# Side-chain replacements in a minibinder against a HAD family phosphatase

The target is a HAD family phosphatase from Pseudomonadota. Its site combines helices and loops, with nonpolar surfaces lying among charged side chains.

Target sequence: MHPTRFAAGPPRRGSQPNATTRCQNWDIIRRYCCAHRTTPIGAHRVPPPASTPPSVVVFDLGGVLVDWNPRYLFRKLFDDAARMDWFLANICNSAFYLRLDIDGDSRAAIADMLTRHPEHAAEIAAYVERFDETIRGEIAPMVGLLERLHAGGMRLYALTNWAADTFARTRPRLPCLSLFRDIVVSGEERLVKPDPRLFQVLFARCGFTPADAVFIDDNRINAEAAEGLGMRAIHHRDPAATITALRTMGLAV

The binder has 63 residues and meets the site mainly through its first two helices.

Starting binder sequence: MSHLFRDYDRLLRALFDGKIDYEEFEAFFRILFKKGLAVGLYKDDEEFDAEIRRRLEELLRRR

Modelled complex:
């Protein structure tokens, strides 16, 4: 059941001729992107209506609590930084990580990439075989925040894009994860953020409604998806700003 | 509603197959999300779903 999702890399097609009438797809997409990436025009000085403080906090892991960076591994495999930069931009990039994170079995996703890029087989395989080297540890100020929320009795959950096999291997090395009541892992559900279906799994499994919760994620499109589903969201960029945002929502942190 | 998830699954497959990059994926996801993946407010979606599908096909053809 699960393996068929990553065994199928054949339709690398898209080379069919352009016979279709000119739709301005790219213009519409770019305009939509610009409208949704910026602060709302006409931002008001009037405070938003008061709302009940969140009773639930949902954390992303990578880049929020876990110091994950593929460069920590690949700087050991490439002598030349320009070659490493090219490899990370073109081979082991965001699409590659997202593909691994949807699969319960990283080997299936790797096998397809090895077929497409045999000249980089050793480097591609190393990402899974040496995955632990992509993580330098926990992000101390964010772990401190998590600990304070836990001590205050907050209901804490995580929602992470992470391959199921590497998550299982890494989880015992991350003590802060014990503070969560539950962790929803993309590879276990075979869905990735920002897919609304993964957020629906989170709501149903953890027993809260979107309005009860604040979602903290360093990926803007994941934060946008959470907001569109009725959660409050923080696009996390630095711990002090995230703490300030939580305080503005009424949390004692 | 199932039409938009089918279009999303096609978009995600295109990303994994290397037909589009992550920026293109994000841009088109926002269109699908505004269309209704998030809010569930769809009245008479068939014509708009067809237009979104046509635009997705054009995006993929350029690759």
């Amino acid at each position: 059941m699960h393996p068929t999702r990553f065994a199928a890399g054949p339709p690398r097609r898209g080379s069919q001729p352009n016979a279709t009438t000119r739709c301005q797809n790219w213009d519409i997409i770019r305009r939509y992107c610009c409208a949704h990436r910026t602060t709302p025009i006409g931002a008001h000085r009037v405070p938003p209506p008061a709302s009940t403080p969140p009773s639930v906090v949902v954390f992303d892991l990578g880049g929020v609590l876990v110091d994950w960076n593929p460069r920590y591994l690949f700087r050991k495999l490439f002598d030349d930084a320009a070659r490493m930069d090219w490899f990370l931009a073109n081979i082991c990039n965001s699409a590659f990580y997202l593909r691994l994170d949807i699969d319960g079995d990283s080997r299936a996703a790797i096998a397809d990439m090895l077929t497409r890029h045999p000249e980089h087989a050793a480097e591609i395989a190393a990402y899974v075989e040496r995955f632990d080297e992509t993580i330098r540890g926990e992000i101390a100020p964010m772990v401190g925040l998590l600990e304070r929320l836990h001590a205050g009795g907050m209901r804490l959950y995580a929602l992470t894009n992470w391959a199921a096999d590497t998550f299982a291997r890494t989880r015992p090395r991350l003590p802060c994860l014990s503070l969560f009541r539950d962790i929803v892992v993309s590879g276990e559900e075979r869905l990735v953020k920002p897919d609304p279906r993964l957020f629906q799994v989170l709501f149903a499994r953890c027993g809260f409604t979107p309005a009860d919760a604040v979602f903290i994620d360093d990926n803007r499109i994941n934060a946008e998806a959470a907001e569109g589903l009725g959660m409050r969201a923080i696009h996390h960029r630095d711990p002090a700003a995230t703490i300030t945002a939580l305080r503005t929502m009424g949390l004692a942190v | 509603m199932s039409h938009l998830f089918r279009d999303y699954d096609r978009l995600l497959r295109a990303l994994f197959d290397g037909k589009i990059d992550y920026e293109e994926f994000e841009a088109f996801f926002r269109i699908l999300f505004k269309k209704g993946l998030a809010v569930g407010l769809y009245k008479d979606d068939e014509e708009f779903d067809a237009e979104i599908r046509r635009r997705l096909e054009e995006l993929l053809r350029r690759r």

Every structure and outcome here is a computer prediction, and none has been tested in the laboratory. Each candidate makes one replacement in the current lead, the best design so far, and is compared with it.

## The helix faces around target Pro194 and Pro196

What happens on changing binder Leu4 to Phe, in the first helix?

Prediction: Predicted affinity rises sharply, and this candidate becomes the current lead. Leu4 has no consistent target contact, whereas Phe4 rests against target Pro196, plausibly because the larger, flat side chain can reach the proline ring. The binder also shifts, bringing its Leu41 onto Pro196. Backbone hydrogen bonds linking binder Phe16 to target Arg99 and binder Asp17 to target Arg116 are lost.

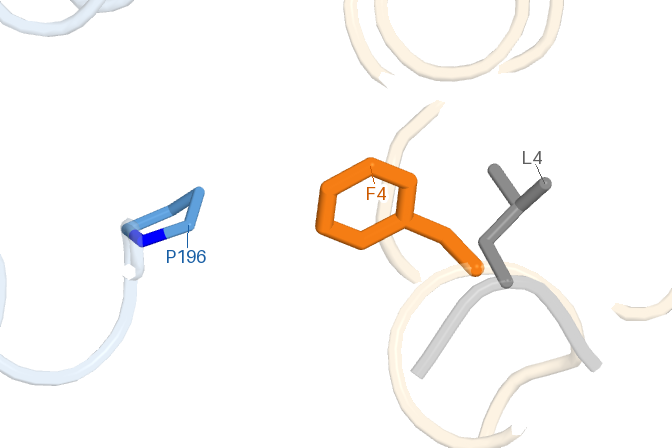
Leu4 to Phe beside target Pro196, with the old side chain gray, the new one orange and target residues blue. Here and below, any dashes link polar atoms that lie close in one sampled model; the text goes by what most predictions agree on, which may be fewer bonds.

How does the second helix respond to changing Phe29 to Tyr?

Prediction: Modelled affinity holds about level, so Phe29 stays. Phenylalanine lies against target Pro194, Ile221 and Ala225. Tyrosine adds a hydrogen bond to the Pro194 backbone but gives up Ala225, and binder Arg30 leaves Ile221. These gains and losses may cancel.

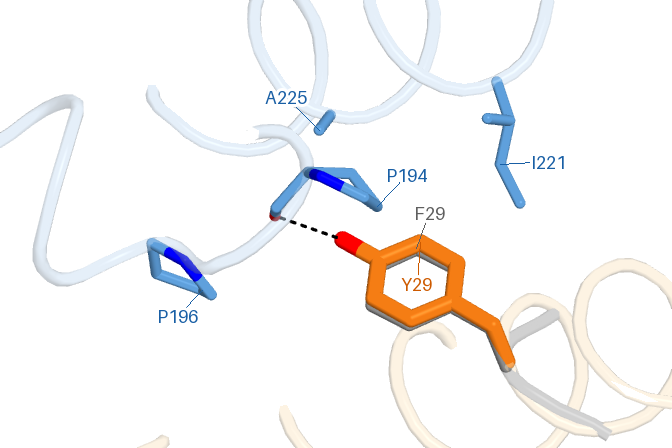
Phe29 to Tyr among target Pro194, Pro196, Ile221 and Ala225.

## The second helix and its flanking loops

What follows from changing Gly18 to Ile, in the loop after the binder's first helix?

Prediction: This replacement is predicted to impair binding severely and is dropped. Gly18 only grazes target Arg116, and with isoleucine the binder cannot be placed reliably. The turn may need a backbone shape that glycine adopts easily and a branched residue resists.

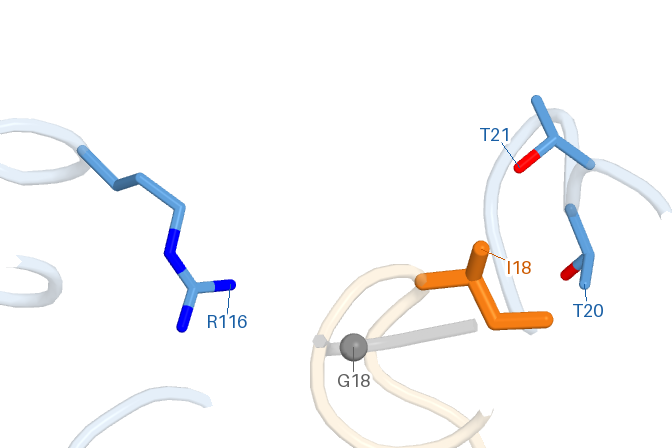
Gly18 to Ile, laid onto the current lead's pose near target Thr20, Thr21 and Arg116.

And Asp44 to Ile, in the binder loop after the second helix?

Prediction: Expected affinity is essentially unchanged, and Asp44 remains. Neither side chain holds a target contact, so the added nonpolar surface apparently finds no partner.

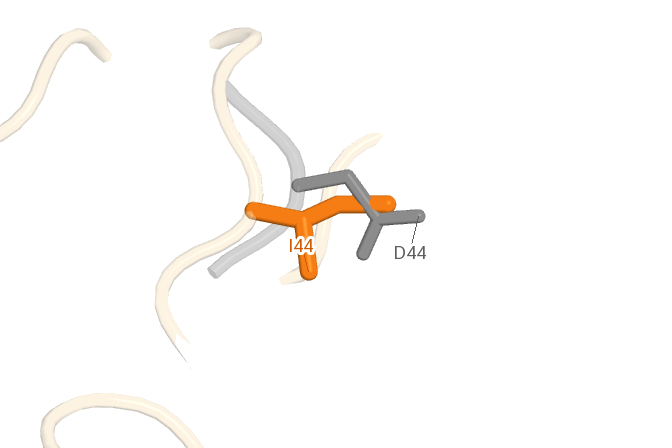
Asp44 to Ile, with no target residue close enough to draw.

What does changing Glu24 to Leu do in the binder's second helix?

Prediction: Leucine is predicted to destabilize the complex greatly, so Glu24 stays. Neither residue steadily touches the target, yet the binder takes up a different pose. Direct contacts do not explain the loss.

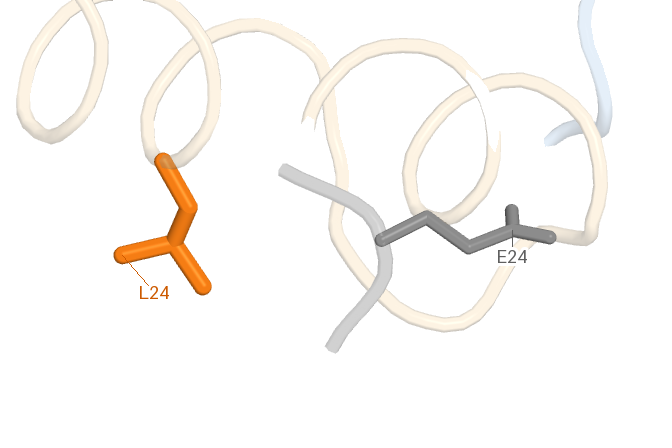
Glu24 to Leu, with no target residue in drawing range.

Further along that helix, how does Phe33 to Ile fare?

Prediction: Predicted affinity falls steeply, and the candidate is set aside. Phe33 nestles against target Pro196, Ala225, Gly228 and Leu229, while isoleucine maintains none of these contacts. Both are hydrophobic, which suggests that this patch needs the ring's reach and breadth.

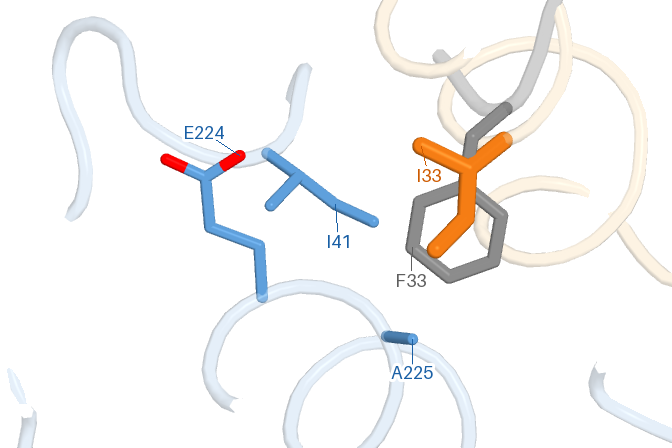
Phe33 to Ile, shown with target Ile41, Glu224 and Ala225.

What about Asp21 to Trp, in the binder loop leading into that helix?

Prediction: Tryptophan is predicted to impair binding heavily and is not kept. Asp21 has no regular target partner, and the candidate has no dependable pose. Aspartate often caps the start of a helix, so a structural role is possible, but the contacts offer no explanation.

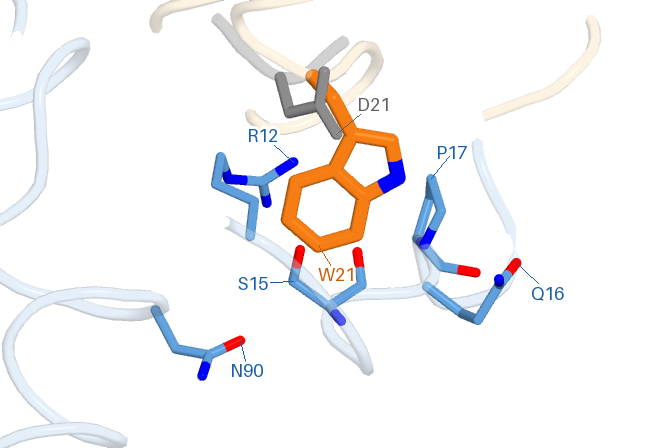
Asp21 to Trp, laid onto the current lead's pose near target Arg12, Ser15, Gln16, Pro17 and Asn90.

## The first helix and the far end of the second

What comes of trimming Leu15 to Val in the binder's first helix?

Prediction: Computed affinity hardly moves, and Leu15 is retained. Both side chains meet target Ala95. The binder shifts so that its Tyr22 and Phe25 reach target Leu98, perhaps making up for the smaller residue.

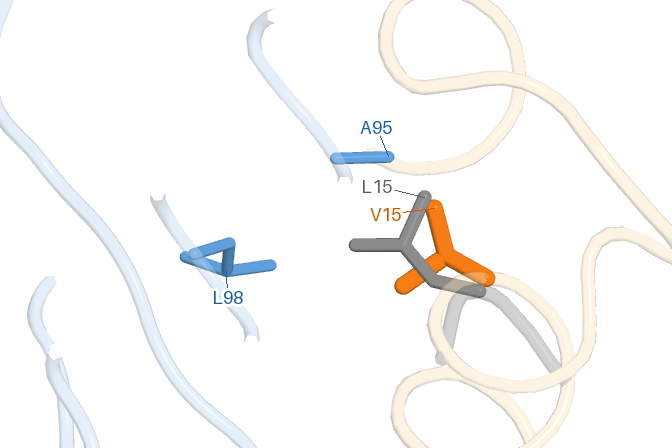
Leu15 to Val beside target Ala95 and Leu98.

In the same helix, what is the effect of Asp7 to His?

Prediction: Histidine is predicted to improve binding, and it joins Phe4 in the current lead. The pose adjusts, but neither residue makes a lasting target contact, so the cause is unclear. Removing a negative charge might help indirectly.

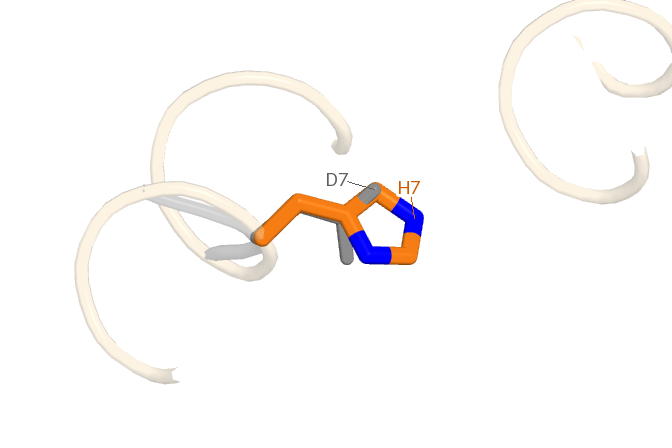
Asp7 to His, with no target residue near enough to show.

How does Ala38 to Thr play out, late in the binder's second helix?

Prediction: The complex is predicted to be about as stable as before, so Ala38 stays. Alanine merely brushes target His44 and threonine has no persistent contact, suggesting that little is at stake here.

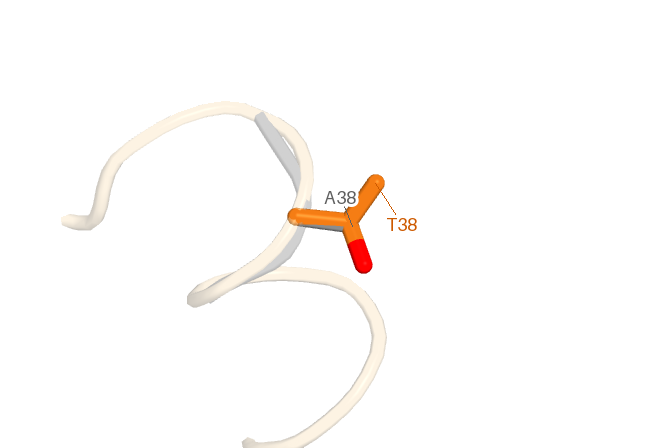
Ala38 to Thr, with no target residue close enough to appear.

Back in the first helix, what if the replacement is Phe16 to Leu?

Prediction: Predicted affinity falls a long way, and Phe16 is kept. Its ring presses against target Leu98, Arg99 and Ile102, which leucine only skims. Binder Leu12 picks up Ile102, but binder Arg30 and Leu41 lose their packing on target Ile221 and Pro196, respectively. The ring seems both to fill its own patch and to position the binder.

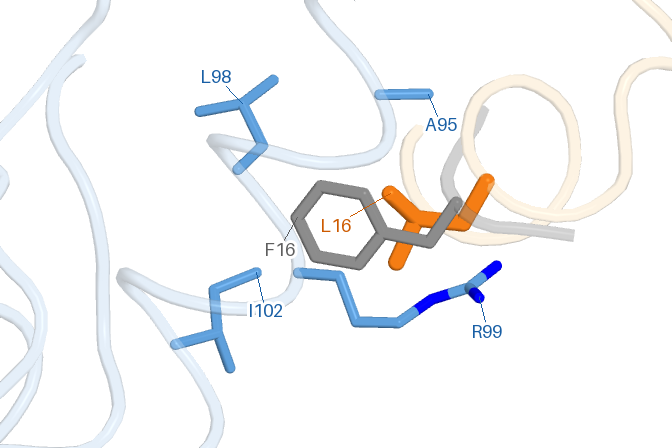
Phe16 to Leu among target Ala95, Leu98, Arg99 and Ile102.

What results from changing Tyr42 to Phe, in the binder loop beyond the second helix?

Prediction: There is little difference in predicted affinity, and Tyr42 remains. Tyrosine lightly touches target Thr39 and Gln200. Lacking the hydroxyl, the ring settles against target Ile29 and Cys33, a reasonable nonpolar match that brings no evident advantage.

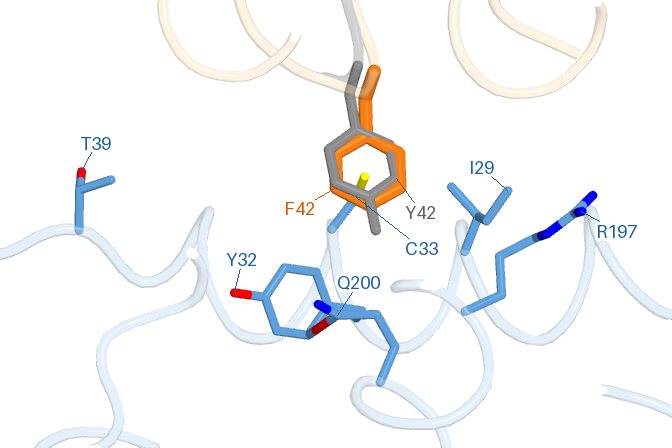
Tyr42 to Phe with target Ile29, Tyr32, Cys33, Thr39, Arg197 and Gln200.

## Around target Arg197 and Ile221

Where does changing Asp9 to Tyr, in the binder's first helix, leave the design?

Prediction: The replacement is predicted to destabilize the complex and is discarded. Asp9 forms a salt bridge with target Arg197, although it also sits near the negative target Asp195. Tyrosine keeps no target contact, and binder Phe29 slips off target Ala225. The salt bridge appears to outweigh the nearby repulsion.

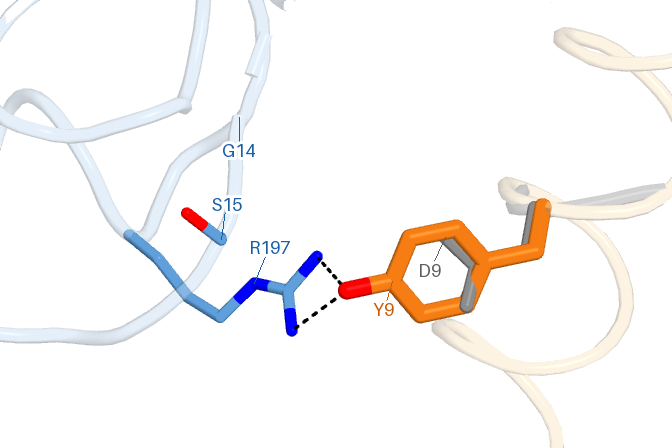
Asp9 to Tyr, shown with target Gly14, Ser15 and Arg197.

What happens on enlarging Phe29 to Trp in the binder's second helix?

Prediction: Binding is expected to be much the same, so Phe29 stays. Tryptophan keeps target Pro194 and Ile221 and trades Ala225 for Pro196. Together with the tyrosine result, this suggests that the surface accepts aromatic rings of several sizes.

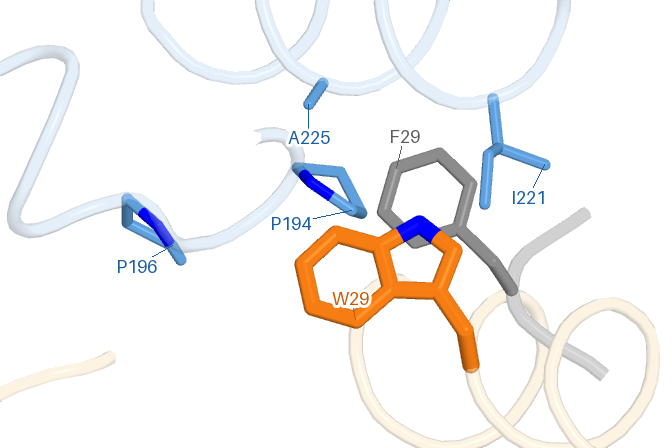
Phe29 to Trp among target Pro194, Pro196, Ile221 and Ala225.

One turn earlier, how does Glu26 to Gln compare?

Prediction: Modelled affinity stays roughly even, and Glu26 is retained. Glutamate leans on target Ile221, while glutamine makes only glancing contact with it and with target Asn219. Glu26 has no salt bridge to the target, which may be why its charge is dispensable.

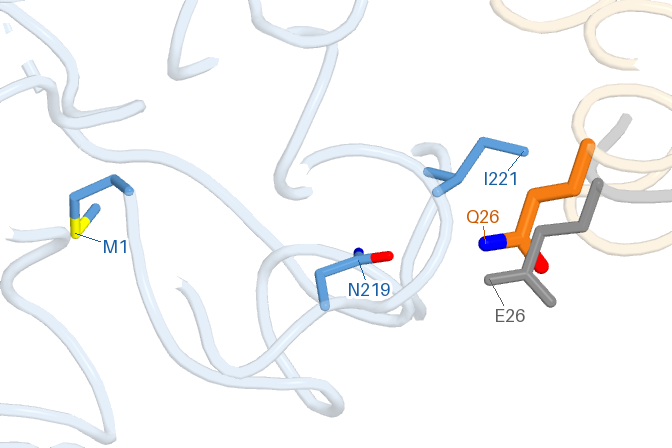
Glu26 to Gln near target Met1, Asn219 and Ile221.

At the binder's amino terminus, what does Met1 to Gln do?

Prediction: Predicted affinity shows no real change, and Met1 stays. Methionine scarcely reaches target Arg197, whereas glutamine forms a hydrogen bond with it. At a chain end, mobility and competition from water may leave such a bond worth little.

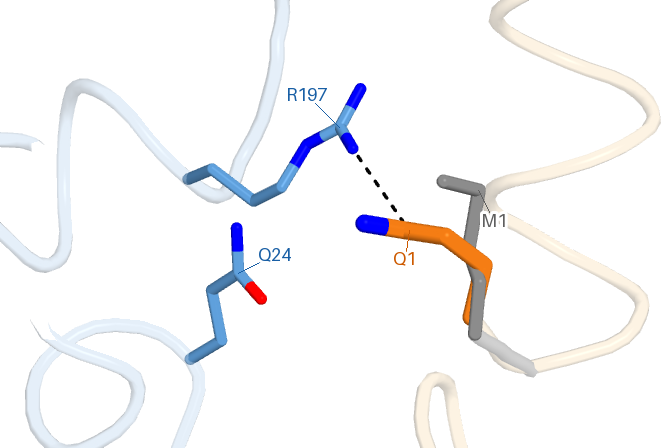
Met1 to Gln beside target Gln24 and Arg197.

## The whole interface

The best design overall carries Leu4 to Phe and Asp7 to His. Its predicted binding is far better than that of the starting design, and its interface is modelled with confidence.

Final binder sequence: MSHFFRHYDRLLRALFDGKIDYEEFEAFFRILFKKGLAVGLYKDDEEFDAEIRRRLEELLRRR

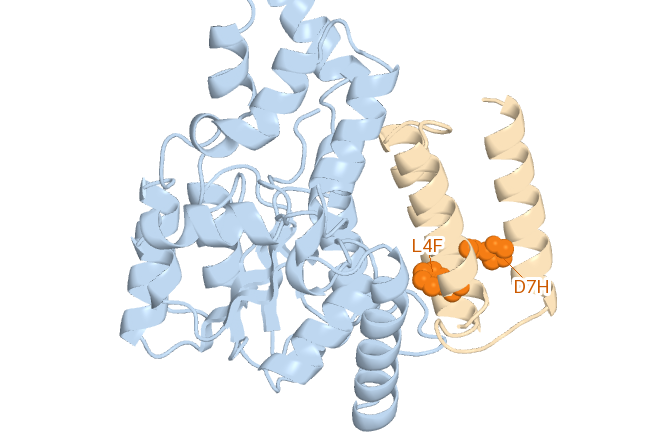
The final complex, with the target pale blue, the binder pale orange, and binder Phe4 and His7 as orange spheres.

The predictions favor aromatic rings on this target's nonpolar patches: binder Phe4 on target Pro196, Phe16 on target Leu98, Arg99 and Ile102, and Phe33 on target Pro196, Ala225, Gly228 and Leu229. The smaller aliphatic residue tried at each position fares far worse. Binder position 29, over target Pro194 and Ile221, accepts Phe, Tyr or Trp, and position 15 accepts Leu or Val.

Among polar binder residues, the predictions favor Asp9 opposite target Arg197, and histidine over aspartate at position 7 for reasons that remain unclear. The extra hydrogen bonds at positions 1 and 29 bring no clear predicted gain.

The changes to avoid are shrinking the rings at binder positions 4, 16 and 33, giving up the Asp9 salt bridge, and placing bulky hydrophobic residues at binder Gly18, Asp21 or Glu24. Those three hardly meet the target, yet the replacement tried at each is predicted to impair binding greatly.